# Substitutions in a minibinder against a Coniochaeta ABM domain-containing protein

The target is an ABM domain-containing protein from Coniochaeta.

Target sequence: MAIVDLTAALTLNPGKLKRLLEEFDSISKFVKANEPGVLRYELHRGLPEKNGGADIVIIREIYASEDAQKAHLETPQCQAFIKAMEEEKLCSDVKVVFTATKADLGFASRL

Starting binder sequence: SMGLGIALFLILLIGAFRDTPEDPKAAQEFMAEVKKAKNKEEMKKLAEDFKRESGQDKFVDVFLNFLSN

Co-folded model of the target and the binder:
Amino acid sequence: MAIVDLTAALTLNPGKLKRLLEEFDSISKFVKANEPGVLRYELHRGLPEKNGGADIVIIREIYASEDAQKAHLETPQCQAFIKAMEEEKLCSDVKVVFTATKADLGFASRL
Amino acid sequence: SMGLGIALFLILLIGAFRDTPEDPKAAQEFMAEVKKAKNKEEMKKLAEDFKRESGQDKFVDVFLNFLSN
């Protein structure tokens, strides 16, 4: 049983942030209520004034297993989020990074 | 050409469903071909061809179902 840990960075097209946030809010509520195998599912809004004017969001996702991630990708709600991104042209760039969940270096938050 | 929603979905699908013998190389080549597709119909044909050539691959079935809805 392998933990799946990923970070997605989405660069938004002008005027599209509100729509992306609405769609993410909707899917995140479904995930929290219905997918206990999803251990982390959060969005951080970038600060355009520090990012050269780019409007970026960071999404962090952790799944308890590969099967949990597969199940999530098959939900109508996940696919509706993807369709909104595609059909409404929400993004101008997408990057996905898969990492080990256990950190080798550094420390967790002091928060 | 492929939009960024579809690109994200394929990246996630290929990463999640890598349980066939030729997944790494064949799946990356498939994604590169889908990037060149001009429309959804071309993407479906590429996916159907990939499924036939590689055998039954679970991520391709999920992708085909997605394209059909």

All structures and binding outcomes here are computed predictions, and none has been measured.

## Trial 1: L13V

The L13V variant is set against the incumbent, the best design so far, and its predicted binding is found to be inferior. Leu13, in the binder's first helix, rests against target Leu73, which the shorter valine only grazes. Binder Phe17 picks up Leu73, but Phe9 loses it, and binder Ala16 and Val62 lose target Gln69 and Glu74, respectively. Leucine's reach probably helps seat this part of the helix.

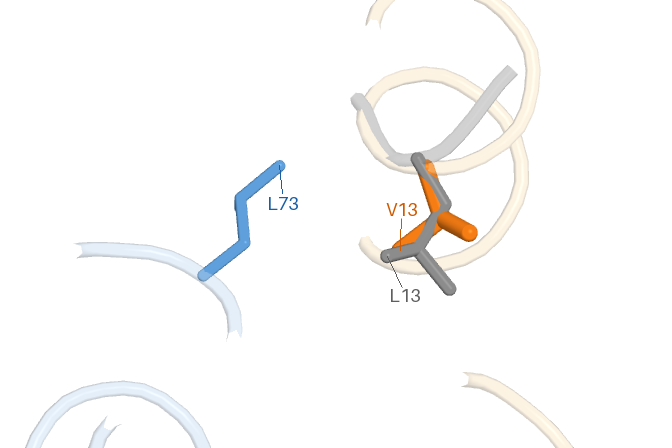
L13V beside target Leu73, with the old side chain in gray, the new one in orange and target residues in blue. In every panel, a dashed line is a polar contact in that particular model; the discussion ignores those that don't recur across predictions.

## Trial 2: L4K/L12R/F66N

In terms of predicted binding, L4K/L12R/F66N makes the binder far inferior to the incumbent. Beforehand, binder Leu4 lies along target Cys91 through Val94, Leu12 touches target Leu73, and Phe66 meets target Gln79, Ile82 and Lys83. The variant cannot be placed reliably on the target. Replacing hydrophobic side chains with charged or polar ones plausibly undermines the interface, but no single substitution can be blamed.

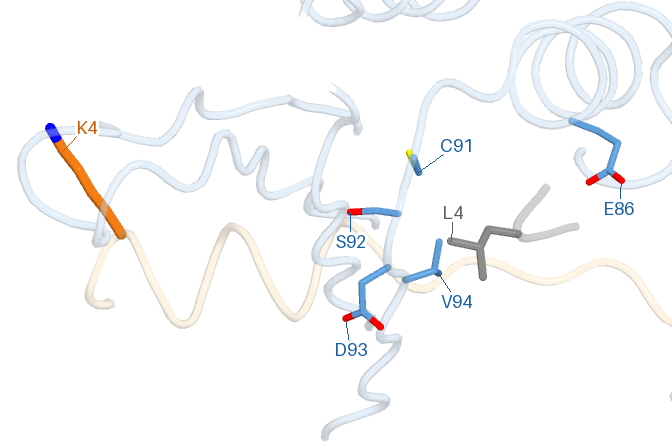
L4K, with the variant laid onto the earlier design's pose, near target Glu86 and Cys91 through Val94.

## Trial 3: I6E

Here I6E sharply lowers predicted binding. Ile6, in the binder's first helix, leans against target Glu86 and hydrogen bonds to it through the backbone, as do binder Gly3 and Gly5. Glu6 still touches Glu86, but loses the hydrogen bond and brings two negative charges together. Repulsion may contribute, as may the loss of isoleucine's nonpolar surface.

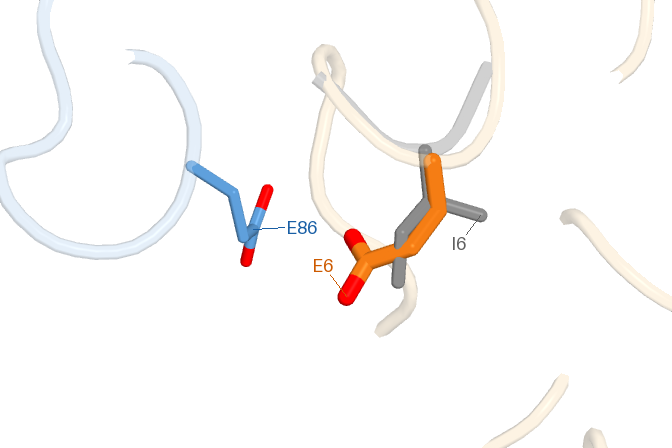
I6E beside target Glu86.

## Trial 4: L12A

Against the target, the L12A variant is predicted to perform worse than the incumbent. Alanine keeps the contact that Leu12 makes with target Leu73, but binder Ile11 loses target Val96 and Ala16 loses target Gln69. Leucine's bulk appears to support the fit of its neighbors along the first helix.

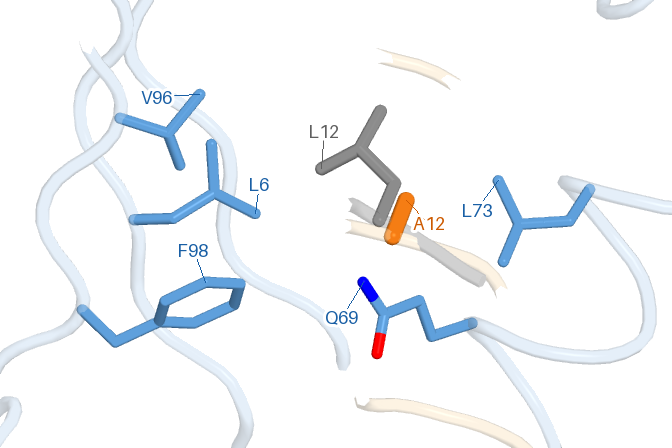
L12A among target Leu6, Gln69, Leu73, Val96 and Phe98.

## Trial 5: F66H

The F66H variant's predicted affinity for the target decreases steeply. Phe66, in the binder's fourth helix, lies against target Gln79, Ile82 and Lys83, with a backbone hydrogen bond to Lys83. With histidine, no dependable binding arrangement emerges. Its smaller, more polar ring may suit this surface poorly, though there are no new contacts from which to judge.

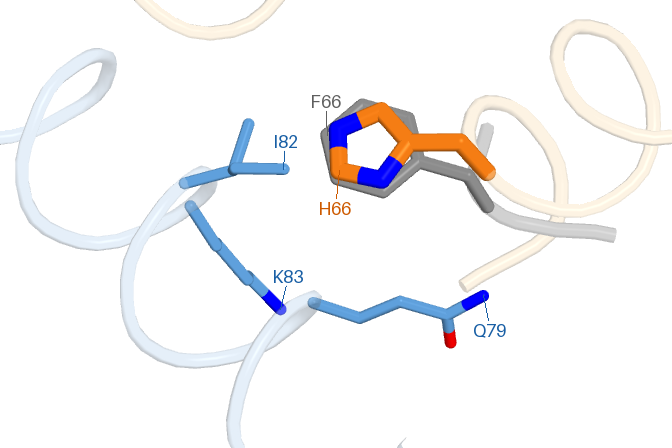
F66H near target Gln79, Ile82 and Lys83.

## Trial 6: A16F

Set against the incumbent, the A16F variant proves far inferior in modelled binding. Ala16, late in the binder's first helix, touches target Gln69 with just a methyl group. With phenylalanine, the binder's position on the target becomes uncertain. A likely explanation is that the ring needs more room than this spot offers.

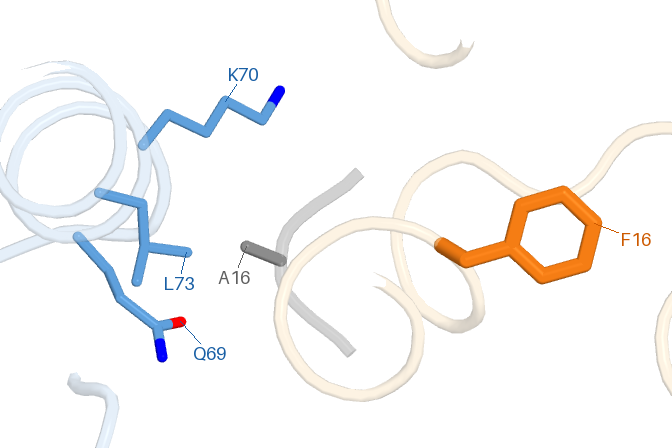
A16F, with the variant laid onto the earlier design's pose, near target Gln69, Lys70 and Leu73.

## Trial 7: L4A

For binding the target, L4A is expected to make the binder superior to the incumbent. Leu4, at the start of the binder's first helix, spans target Cys91, Ser92, Asp93 and Val94. Alanine keeps only Cys91 and Asp93, while binder Leu12 gains a hydrophobic contact with target Leu6. The smaller side chain may let the helix settle more favorably, so a substitution can help even while giving up contacts of its own. L4A is carried forward.

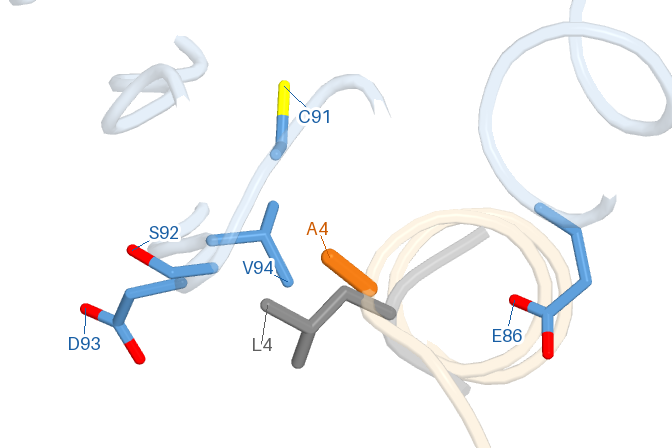
L4A near target Glu86 and Cys91 through Val94.

## Trial 8: E48R

Here E48R keeps predicted binding steady. Position 48 is in the binder's third helix, and neither glutamate nor arginine makes lasting contact with the target, which probably explains why reversing the charge matters so little. The incumbent keeps Glu48.

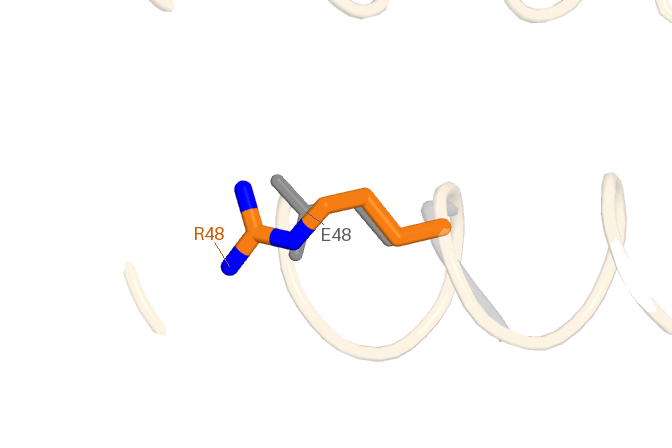
E48R, with no target residue close enough to be drawn.

## Trial 9: I6R

The I6R variant is predicted to perform far worse against the target than the incumbent. Arginine could in principle pair with target Glu86, which binder Ile6 touches and holds by a backbone hydrogen bond. Instead, the complex has no trustworthy arrangement. Since both charges fare badly here, repulsion alone is an inadequate explanation, and isoleucine's shape or hydrophobicity probably matters.

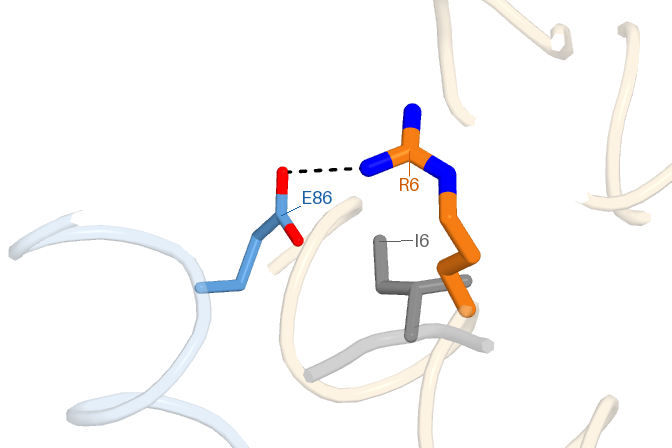
I6R near target Glu86.

## Trial 10: I11K

The I11K variant's computed affinity for the target increases. Ile11, in the binder's first helix, touches Val96 on a target strand, whereas lysine reaches both Val94 and Val96. Binder Leu12 also gains Val96 and Phe17 gains target Leu73, although Ala16 loses target Gln69. No salt bridge appears, so lysine probably helps by laying its long hydrocarbon stem across the valines while its charged tip stays in water. I11K joins L4A in the incumbent.

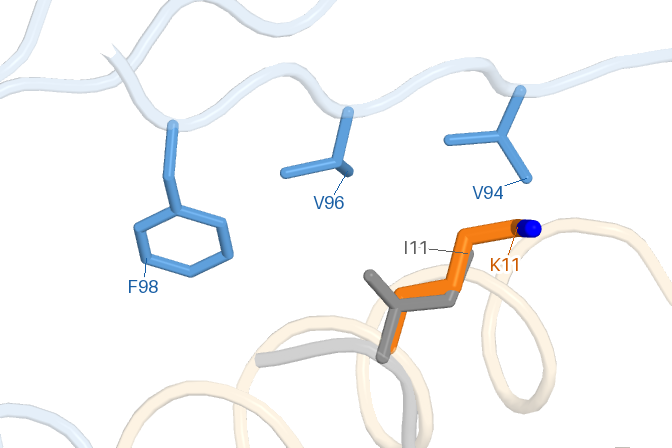
I11K beside target Val94, Val96 and Phe98.

## Trial 11: I6K

When the I6K variant is compared with the incumbent, its predicted binding is far inferior. Lysine preserves both Ile6's contact with target Glu86 and the backbone hydrogen bond, and even adds a salt bridge to that residue. These contacts do not explain the decline. Together with the glutamate and arginine results, it suggests that this position needs a compact nonpolar side chain more than a charge partner.

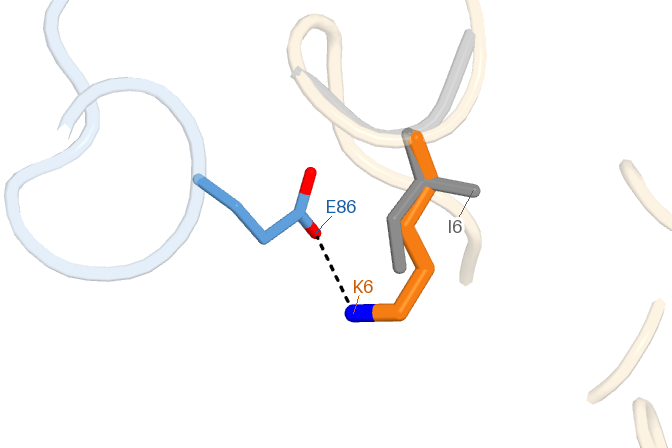
I6K beside target Glu86.

## Trial 12: R18M/P24I/K58R

In predicted binding, R18M/P24I/K58R makes the binder superior to the incumbent. Binder positions 18, in a loop, and 24, in the second helix, have no persistent target contact before or after. Lys58, in the fourth helix, has none either, but Arg58 forms a salt bridge with target Glu74 and lies against target Lys70, despite their like charges.

Elsewhere, binder Asn65 gains a hydrogen bond to target Gln79, Phe17 loses target Leu73 and Glu74, and Asp19 comes near the similarly charged target Glu66. The new salt bridge is a plausible contributor, but the substitutions are not tested separately, so none can claim the gain. All three are carried forward.

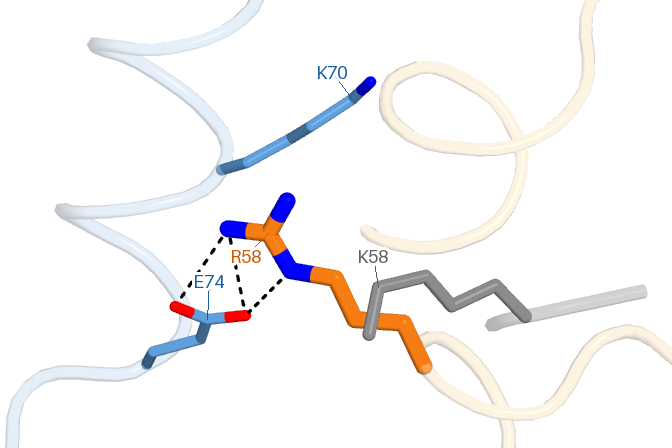
K58R beside target Lys70 and Glu74.

## Trial 13: F66Y

Here F66Y leaves predicted binding about level. Tyrosine keeps phenylalanine's contacts with target Gln79, Ile82 and Lys83, though the backbone hydrogen bond to Lys83 disappears. The shared ring apparently does much the same job, and the added hydroxyl finds no target partner. The incumbent retains Phe66.

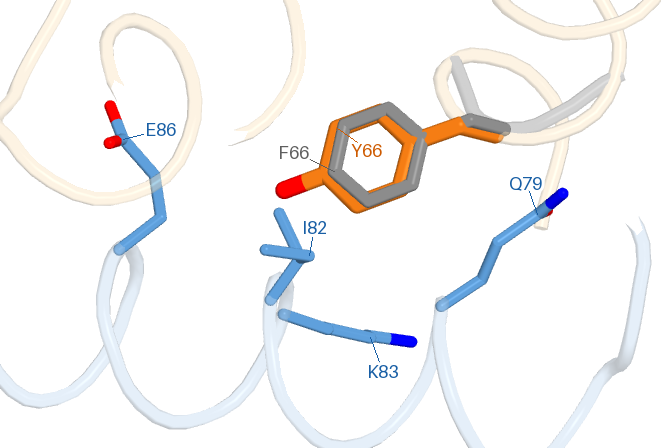
F66Y near target Gln79, Ile82, Lys83 and Glu86.

## Trial 14: F66Q

Against the target, the F66Q variant is expected to perform on par with the incumbent. Glutamine gives up Phe66's interactions with target Lys83 but still touches Gln79 and Ile82. It hydrogen bonds to the backbone of Gln79, and binder Asn69 also gains a hydrogen bond to that residue.

These bonds may compensate for the missing ring. Polarity alone therefore seems not to explain the histidine result, although that trial used an earlier incumbent. Phe66 stays.

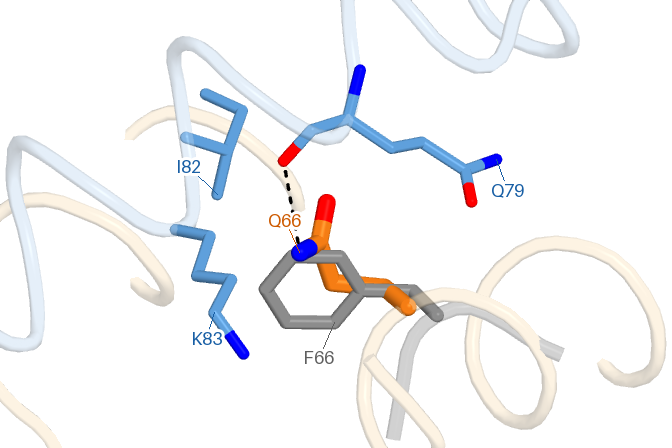
F66Q beside target Gln79, Ile82 and Lys83.

## Trial 15: L8W

The L8W variant's modelled affinity for the target decreases. Leu8, in the binder's first helix, nestles among target Ile82, Met85 and Val94. Tryptophan keeps these and also reaches target Ala8, Leu10, Ile59 and Phe81. Meanwhile, binder Lys11 trades its packing against target Val94 for a hydrogen bond to that residue's backbone. The large ring may crowd the pocket or shift the helix, outweighing its wider reach. Leu8 is retained.

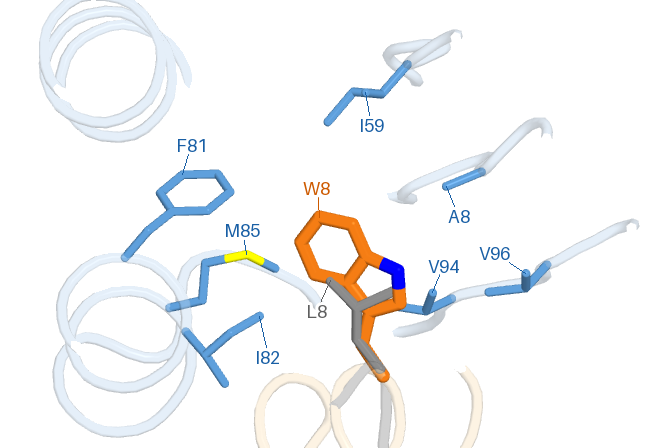
L8W among target Ala8, Ile59, Phe81, Ile82, Met85, Val94 and Val96.

## Trial 16: F17Y

The F17Y variant is set against the incumbent, and their predicted binding is about the same. Phe17, at the end of the binder's first helix, touches target Lys70. Tyrosine keeps this contact and adds a hydrogen bond to target Glu74. However, binder Arg58 moves away from Lys70, and Asn65 loses its hydrogen bond to target Gln79. The gains and losses seem to cancel, and Phe17 remains.

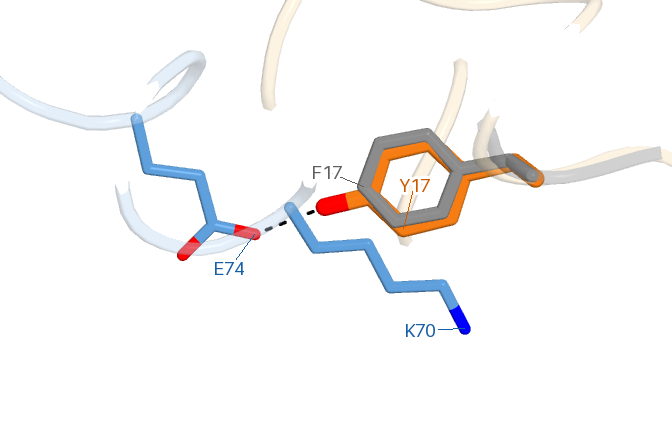
F17Y beside target Lys70 and Glu74.

## The final design and what the target favors

The best design is the incumbent from trial 12, carrying L4A/I11K/R18M/P24I/K58R. It is predicted to bind far better than the starting design, with a confidently modelled interface.

Final binder sequence: SMGAGIALFLKLLIGAFMDTPEDIKAAQEFMAEVKKAKNKEEMKKLAEDFKRESGQDRFVDVFLNFLSN

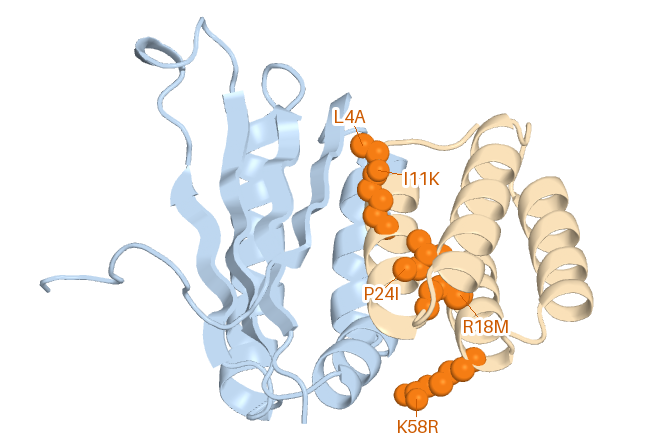
The whole final complex, with the target in pale blue, the binder in pale orange and side chains that differ from the start as orange spheres.

The predictions favor a largely hydrophobic first helix with well-fitted side chains. Binder Leu8 sits among target Ile82, Met85 and Val94, while Phe9, itself never varied, covers target Leu73, Gln79 and Ile82. Leucine is preferred to the smaller residues tried at binder positions 12 and 13, both touching target Leu73. Alanine suits positions 4 and 16, and lysine at 11 stretches across target Val94 and Val96. Isoleucine is favored at 6, where the binder's backbone holds target Glu86.

On the binder's fourth helix, position 66 accepts phenylalanine, tyrosine or glutamine against target Gln79 and Ile82. Arg58 pairs with target Glu74, though its benefit is seen only in combination with M18 and I24 in their final forms, Met18 and Ile24.

The predictions argue against charged side chains at binder position 6, large rings at 8 or 16, shorter side chains at 12 or 13, and histidine at 66. On this target, an added contact or salt bridge is no guarantee of better predicted binding, so each substitution should be judged by the fit of the whole interface.